# Reshaping an antibody against an acyl-CoA thioester hydrolase

The binder covers a patch of β-strands and neighbouring loops on a Bacillaceae acyl-CoA thioester hydrolase, a surface mixing charged and hydrophobic side chains. Nothing here is measured in a lab: structures and outcomes alike are computed.

Target: MDVKVRVAETDMLGHVNNSSYFIYMEETRLDFLQKLGMEVHSDDYMIVLASAKCDFVRQGYYGQTLEINTIVKRIGRTSFTLVNEISDKESGDLIANGEVIIVYFDIAKQKPAELPESFKAPLQEHLDPA

Starting antibody Fv: VH: QVQLQQPGTELVNPGASLKMSCKTSGYTFTSRSMHWVKQTPGQGLEWIGAIVPSNGKTSYSQKFKGKATLTTDTSSSTAYMQLSSLTSEDSAVYYCARSFLGSFHYWGQGTSVTVSS VL: QIVLTQSPSSLAVSVGEKVTLSCKSSQSLVLKNGKNYFLAWYQQKSGRSPKLLLHWASTRASGVPDRFTGSGSGTDFTLTISSVKAEDLAVYYCQQNLEKPLTFGGGTKLEIK

Modelled complex:
Amino acid sequence: MDVKVRVAETDMLGHVNNSSYFIYMEETRLDFLQKLGMEVHSDDYMIVLASAKCDFVRQGYYGQTLEINTIVKRIGRTSFTLVNEISDKESGDLIANGEVIIVYFDIAKQKPAELPESFKAPLQEHLDPA
Amino acid sequence: QVQLQQPGTELVNPGASLKMSCKTSGYTFTSRSMHWVKQTPGQGLEWIGAIVPSNGKTSYSQKFKGKATLTTDTSSSTAYMQLSSLTSEDSAVYYCARSFLGSFHYWGQGTSVTVSS
Amino acid sequence: QIVLTQSPSSLAVSVGEKVTLSCKSSQSLVLKNGKNYFLAWYQQKSGRSPKLLLHWASTRASGVPDRFTGSGSGTDFTLTISSVKAEDLAVYYCQQNLEKPLTFGGGTKLEIK
Repeated sequence: MDVKVRVAETDMLGHVNNSSYFIYMEETRLDFLQKLGMEVHSDDYMIVLASAKCDFVRQGYYGQTLEINTIVKRIGRTSFTLVNEISDKESGDLIANGEVIIVYFDIAKQKPAELPESFKAPLQEHLDPA
Repeated sequence: QVQLQQPGTELVNPGASLKMSCKTSGYTFTSRSMHWVKQTPGQGLEWIGAIVPSNGKTSYSQKFKGKATLTTDTSSSTAYMQLSSLTSEDSAVYYCARSFLGSFHYWGQGTSVTVSS
Repeated sequence: QIVLTQSPSSLAVSVGEKVTLSCKSSQSLVLKNGKNYFLAWYQQKSGRSPKLLLHWASTRASGVPDRFTGSGSGTDFTLTISSVKAEDLAVYYCQQNLEKPLTFGGGTKLEIK
């Protein structure tokens, strides 16, 4: 997924705000899950973000196109971990790395539940433990 | 499972050109940069250059400008390196390596090139 | 370009011993904001391609045993093997990716007595 950095997403020096990366990560995550055919909500369950972190490796700048690639790092019993590699599309240079832990949540029982096979199977096709 | 497949050995004449392949599977080819690395017993590991498959942009170590040319074929998920005007100094093992988070998490098995004197 | 100098060039140790390998950079590998994102360590066994051990100076790649640890910052980096096993016979390379051209150290050959 590509993101063109806009002025509103930068500070006075033209550097991407740290908070902007979390917005890029969220948009990319939703796009990734939708492409896998995974619904993030239903009457029976929901996908809950349990944690998110981002390492800011190099500065991002206004006018850059950021290429954001998603992999599945780990598939657990009730959760899975995604990595977002954020690179400058022009150079291939690493800009940032996002990591999120997502929990499959049973709405009726109000607690985490085991990931169904309909979730695990598509995630396994994108598993890259690196 | 990510795989990078390279031909094992190449014996070539001085002055010739050689185009070697790195065929990938198990990931989206256009999502990661591909790098090429030369290994010789006396000079160790040397970075040759990289290509961004999504747009074809390349970067080269100055030592290899004019010697190496990096290309891709996205329809076959294959990266290529062409070495021109081969000499005995080009005899080496050549690796393709896929970057992730700035480092080379996956390597091909290497192509051993011997340029006959 | 950035030169990486590894020491020692070779060493031989017994199984179970602790090993510390050095990598020194000709310039700092830390940008103004101070984290070590630009150093990696590779293991290469005879006849095989390199295998990533550590990236970002100290982060282990998937499947790498915890006896391999990385430390250091700026210009001075170390790889430590806390209790060497026979399977650790290899050449170990450090590599920087702060700036192009990417460069590797000359390697340290680890032999098992």

Residues are numbered sequentially along each chain. Each mutant is built on, and compared with, the best design so far, called the template.

## 1. Heavy-chain L101K

Heavy-chain L101, in CDR-H3, rests against target E85, L94 and N97, and its backbone hydrogen-bonds to E85. How does L101K rate?

Harmful to binding, most likely, so it is dropped. The mutant cannot be placed reliably on the target. Despite the nearby glutamate, a charge probably suits this partly hydrophobic spot poorly.

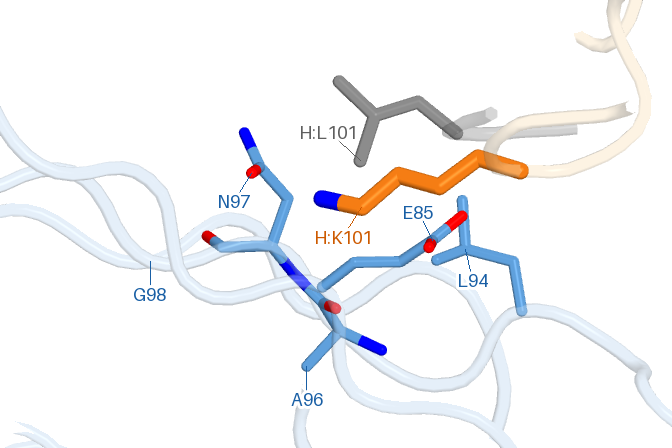
Heavy-chain L101K overlaid on the template's pose near target E85, L94 and N97, with the old side chain gray, the new orange and the target blue. The close-ups each come from a single predicted structure, whose polar contacts are dashed; a bond that most other predictions lack is treated as absent in the text.

## 2. Heavy-chain S33N and light-chain K32F

Heavy-chain S33 in CDR-H1 grazes target G92, while light-chain K32 in CDR-L1 has no lasting contact. What is the verdict on S33N/K32F?

Favorable: binding is predicted to strengthen, and both mutations enter the template. The asparagine hydrogen-bonds to the G92 backbone. The phenylalanine lies along target F56, V57, R58 and Q59, with a backbone hydrogen bond to V57. These gains apparently outweigh lost polar links to target D55, E85 and D128, though neither mutation can be credited alone.

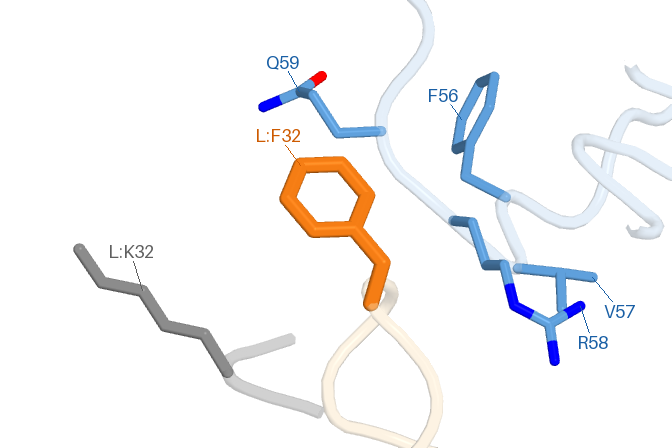
Light-chain K32F beside target F56, V57, R58 and Q59, with the old binder overlaid on the new pose.

## 3. Heavy-chain G102A

Heavy-chain G102, in CDR-H3, only brushes target L94. What should G102A do to complex formation?

It is predicted to leave it about the same, and the template stays. Alanine also just brushes L94, so the extra methyl seems tolerated without adding useful contact.

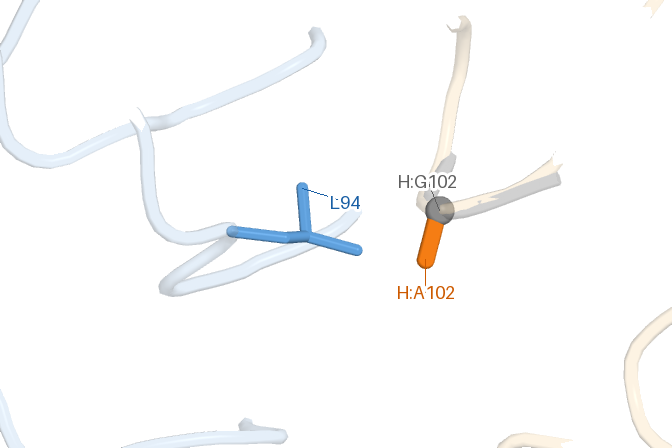
Heavy-chain G102A beside target L94.

## 4. Heavy-chain K57R

Heavy-chain K57, in CDR-H2, forms a salt bridge with target E90. If only gains in binding are worth keeping, does K57R qualify?

It doesn't; predicted binding goes down. Arginine keeps the bridge, leans against E90 and hydrogen-bonds to its backbone, while light-chain W56 loses touch with target N97. The richer local contacts do not explain the decline.

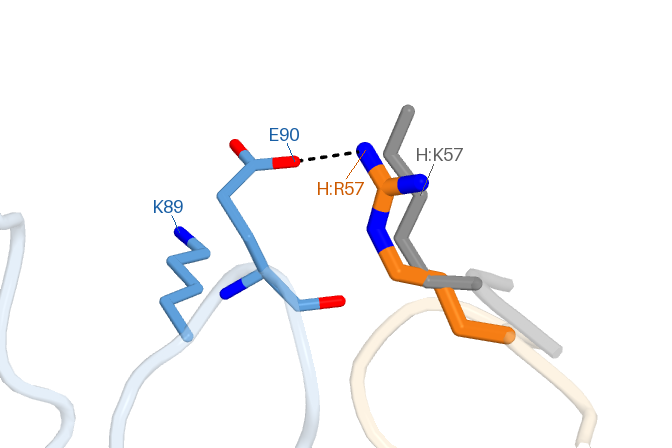
Heavy-chain K57R beside target K89 and E90.

## 5. Heavy-chain F100T

Heavy-chain F100, in CDR-H3, nestles against target I71, V83, E85 and A130. Does F100T damage the interface?

No, binding likely holds, though the template is unchanged. Threonine hardly reaches the target, but heavy-chain neighbours may compensate: R32 meets I71 and forms a salt bridge with E85, and L101 reaches V83.

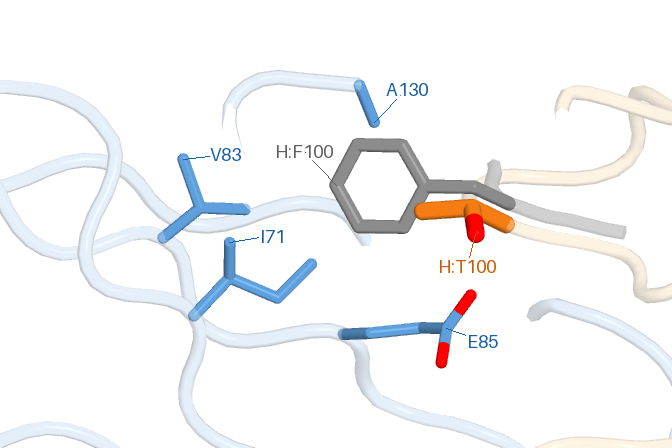
Heavy-chain F100T among target I71, V83, E85 and A130.

## 6. Heavy-chain F100M and light-chain W56Y

Heavy-chain F100 still covers target I71, V83, E85 and A130, and light-chain W56 in CDR-L2 touches target D55, V57 and N97. How does F100M/W56Y rate?

Very harmful, by prediction, and both are discarded. No dependable binding arrangement emerges. Altering both aromatic residues may disturb too much packing, but this mutant cannot apportion the blame.

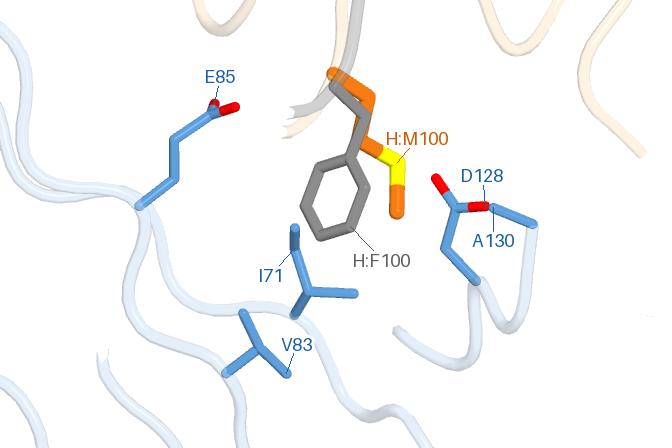
Heavy-chain F100M near target I71, V83, E85, D128 and A130.

## 7. Light-chain L31R

Light-chain L31, in CDR-L1, sits against target V57. What is the verdict on L31R?

Strongly unfavorable: much weaker binding is predicted, and leucine stays. The modelled complex becomes uncertain, perhaps because a long, charged side chain fits badly beside the hydrophobic valine.

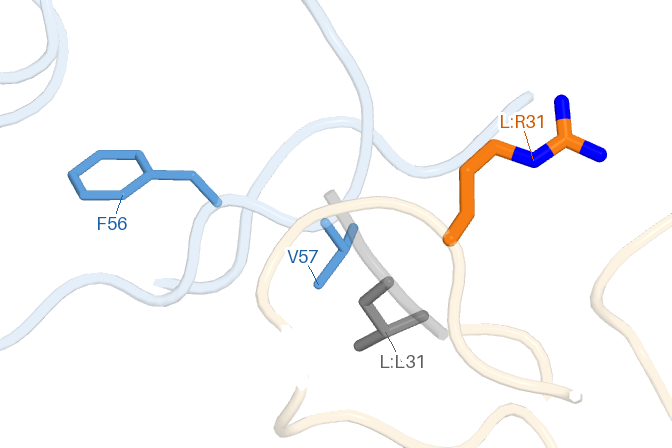
Light-chain L31R beside target F56 and V57.

## 8. Light-chain L31G

With light-chain L31 again resting on target V57, what should L31G do to complex formation?

It is predicted to favor it greatly, and this mutant becomes the template. Glycine only skims V57. Light-chain W56 trades target N97 for L94, and light-chain F32 leaves target F56. These shifts hardly explain so large a gain; removing bulk or freeing the backbone may let the loop settle better.

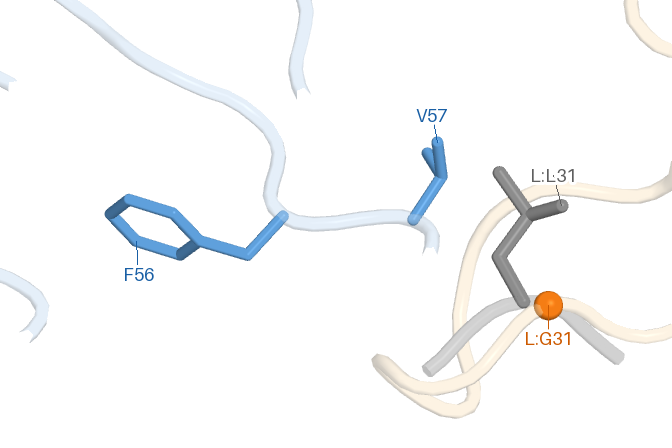
Light-chain L31G beside target F56 and V57.

## 9. Light-chain N36K and F38L

In CDR-L1, light-chain N36 touches target V57, and light-chain F38 touches V57 and R58. Does N36K/F38L earn a place?

It doesn't; binding is expected to fall. Lysine moves to target D55, leucine keeps only V57, and light-chain K35 loses its salt bridge to D55. Thinner coverage of V57 and R58 could be the cost, with either mutation responsible.

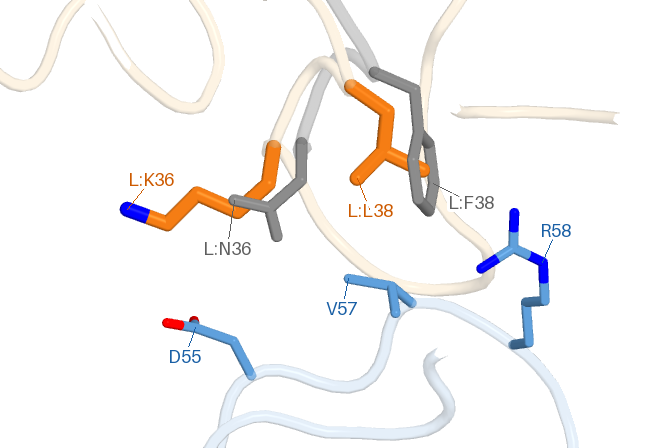
Light-chain N36K/F38L beside target D55, V57 and R58.

## 10. Heavy-chain G102R

Heavy-chain G102 now lies in faint contact with target E85 and L94. Does G102R harm the interface?

Yes, binding likely suffers badly, so glycine remains. The prediction finds no convincing placement for this mutant. A position that accepts a methyl group probably lacks room for arginine.

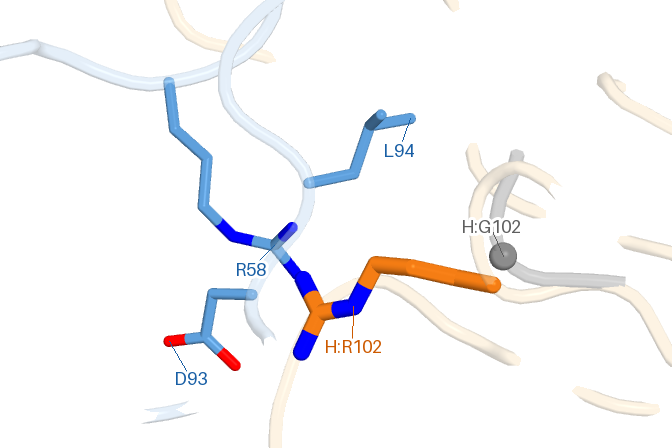
Heavy-chain G102R overlaid on the template's pose near target R58, D93 and L94.

## 11. Heavy-chain K57N and light-chain N36H

Heavy-chain K57 lies against target E90 and pairs with its charge, while light-chain N36 touches target V57. How does K57N/N36H rate?

Harmful, most likely, and neither is kept. Asparagine replaces the salt bridge with hydrogen bonding to E90, and histidine contacts target D55 and V57. Light-chain N33 also loses its backbone hydrogen bond to target F56. The missing charge pair may matter, but the effects cannot be separated.

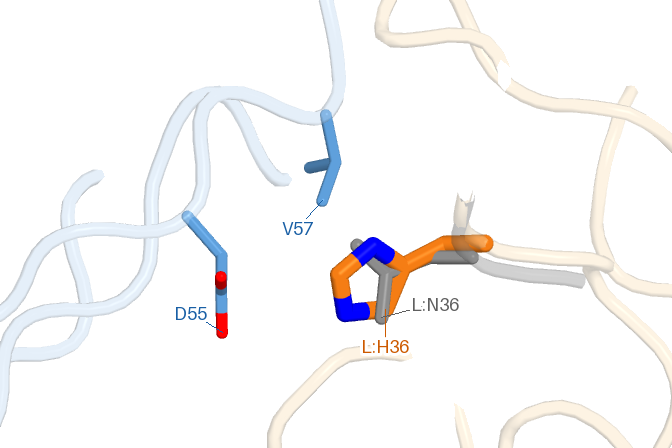
Light-chain N36H beside target D55 and V57.

## 12. Heavy-chain G102A

Heavy-chain G102 still grazes target E85 and L94, in a template that has gained light-chain L31G since trial 3. What is the verdict on G102A here?

Favorable: stronger binding is predicted, and alanine joins the template. Its contacts remain faint, and heavy-chain R32 and R98 lose salt bridges to target D128, so contacts do not explain the gain. Alanine may steady CDR-H3 in a way that pays off only in this background.

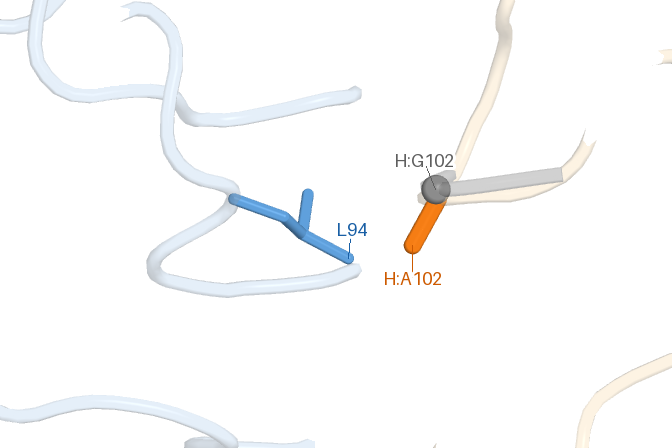
Heavy-chain G102A beside target L94.

## 13. Heavy-chain F100M

Heavy-chain F100 continues to touch target I71, V83, E85 and A130. What should F100M alone do to complex formation?

It is predicted to disfavor it, so phenylalanine stays. Methionine keeps I71 and A130 but exchanges V83 and E85 for D128. Despite new salt bridges nearby, heavy-chain R98 loses hydrogen bonding to the target's P129 and A130 backbone, and heavy-chain L101 leaves target L94. Since threonine is tolerated in an earlier template, this rearrangement seems a likelier cause than simply losing the ring.

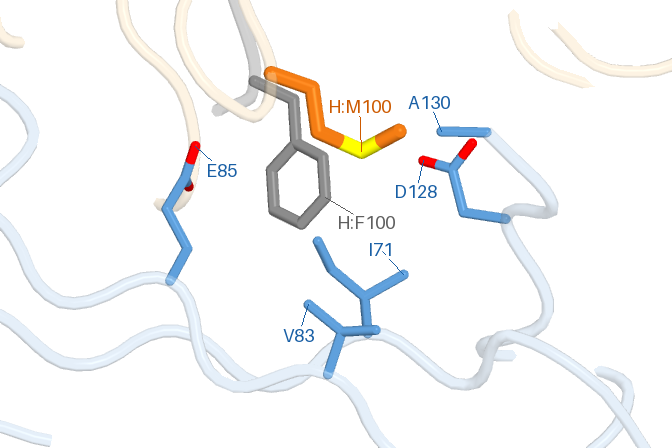
Heavy-chain F100M among target I71, V83, E85, D128 and A130.

## 14. Heavy-chain L101D

Heavy-chain L101 retains its contacts with target E85, L94 and N97, including the backbone hydrogen bond to E85. Does L101D qualify for keeping?

It doesn't; predicted binding drops sharply, and no trustworthy pose is found. Aspartate would remove hydrophobic contact and could repel E85. With lysine also faring poorly, the site appears to prefer leucine to either charge.

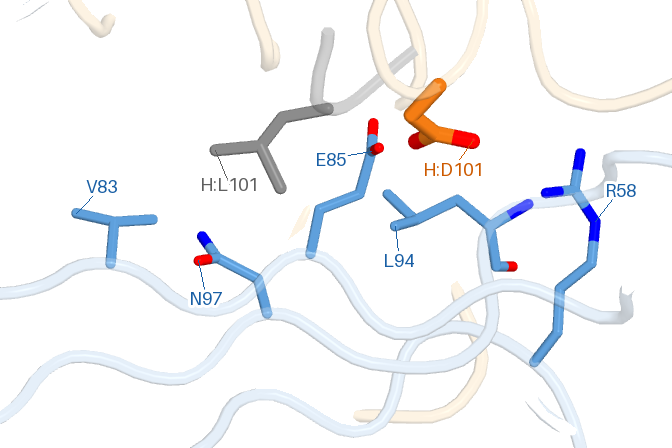
Heavy-chain L101D overlaid on the template's pose near target V83, E85, L94 and N97.

## 15. Light-chain W56Y

Light-chain W56 now spans target V57 and L94. Does W56Y alone damage the interface?

Yes, binding likely suffers, and tryptophan is retained. Tyrosine hydrogen-bonds to target N97 but gives up both hydrophobic partners, probably a poor exchange.

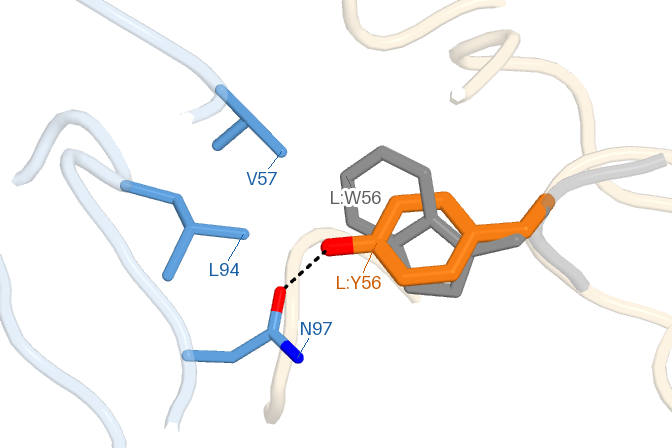
Light-chain W56Y near target V57, L94 and N97.

## The resulting design

The best design is the mutant from trial 12, carrying heavy-chain S33N/G102A and light-chain L31G/K32F. It is predicted to bind far better than the starting antibody, with a confidently modelled interface.

Final sequence: VH: QVQLQQPGTELVNPGASLKMSCKTSGYTFTSRNMHWVKQTPGQGLEWIGAIVPSNGKTSYSQKFKGKATLTTDTSSSTAYMQLSSLTSEDSAVYYCARSFLASFHYWGQGTSVTVSS VL: QIVLTQSPSSLAVSVGEKVTLSCKSSQSLVGFNGKNYFLAWYQQKSGRSPKLLLHWASTRASGVPDRFTGSGSGTDFTLTISSVKAEDLAVYYCQQNLEKPLTFGGGTKLEIK

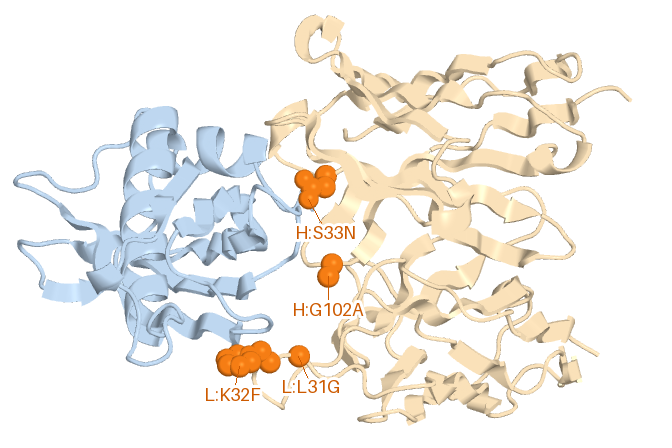
The final complex, with the target pale blue, the binder pale orange and the changed side chains as orange spheres.

## What does this target want from a binder?

The predictions favor nonpolar contact around target L94 and V57, supplied by heavy-chain L101 and light-chain W56, with light-chain F32 and F38 along V57 and R58. Heavy-chain F100 covers target I71 and V83, where threonine is tolerated but methionine costs predicted binding.

For polar contacts, they favor lysine at heavy-chain 57 facing target E90. The best design also has heavy-chain N33 hydrogen-bonded to the target's G92 backbone, though that mutation is never tested alone.

Small residues do best at light-chain 31 (glycine) and heavy-chain 102 (alanine, once that glycine is present). The predictions argue against arginine at either position, a charge at heavy-chain 101, and trading tryptophan's hydrophobic reach at light-chain 56 for a hydrogen bond.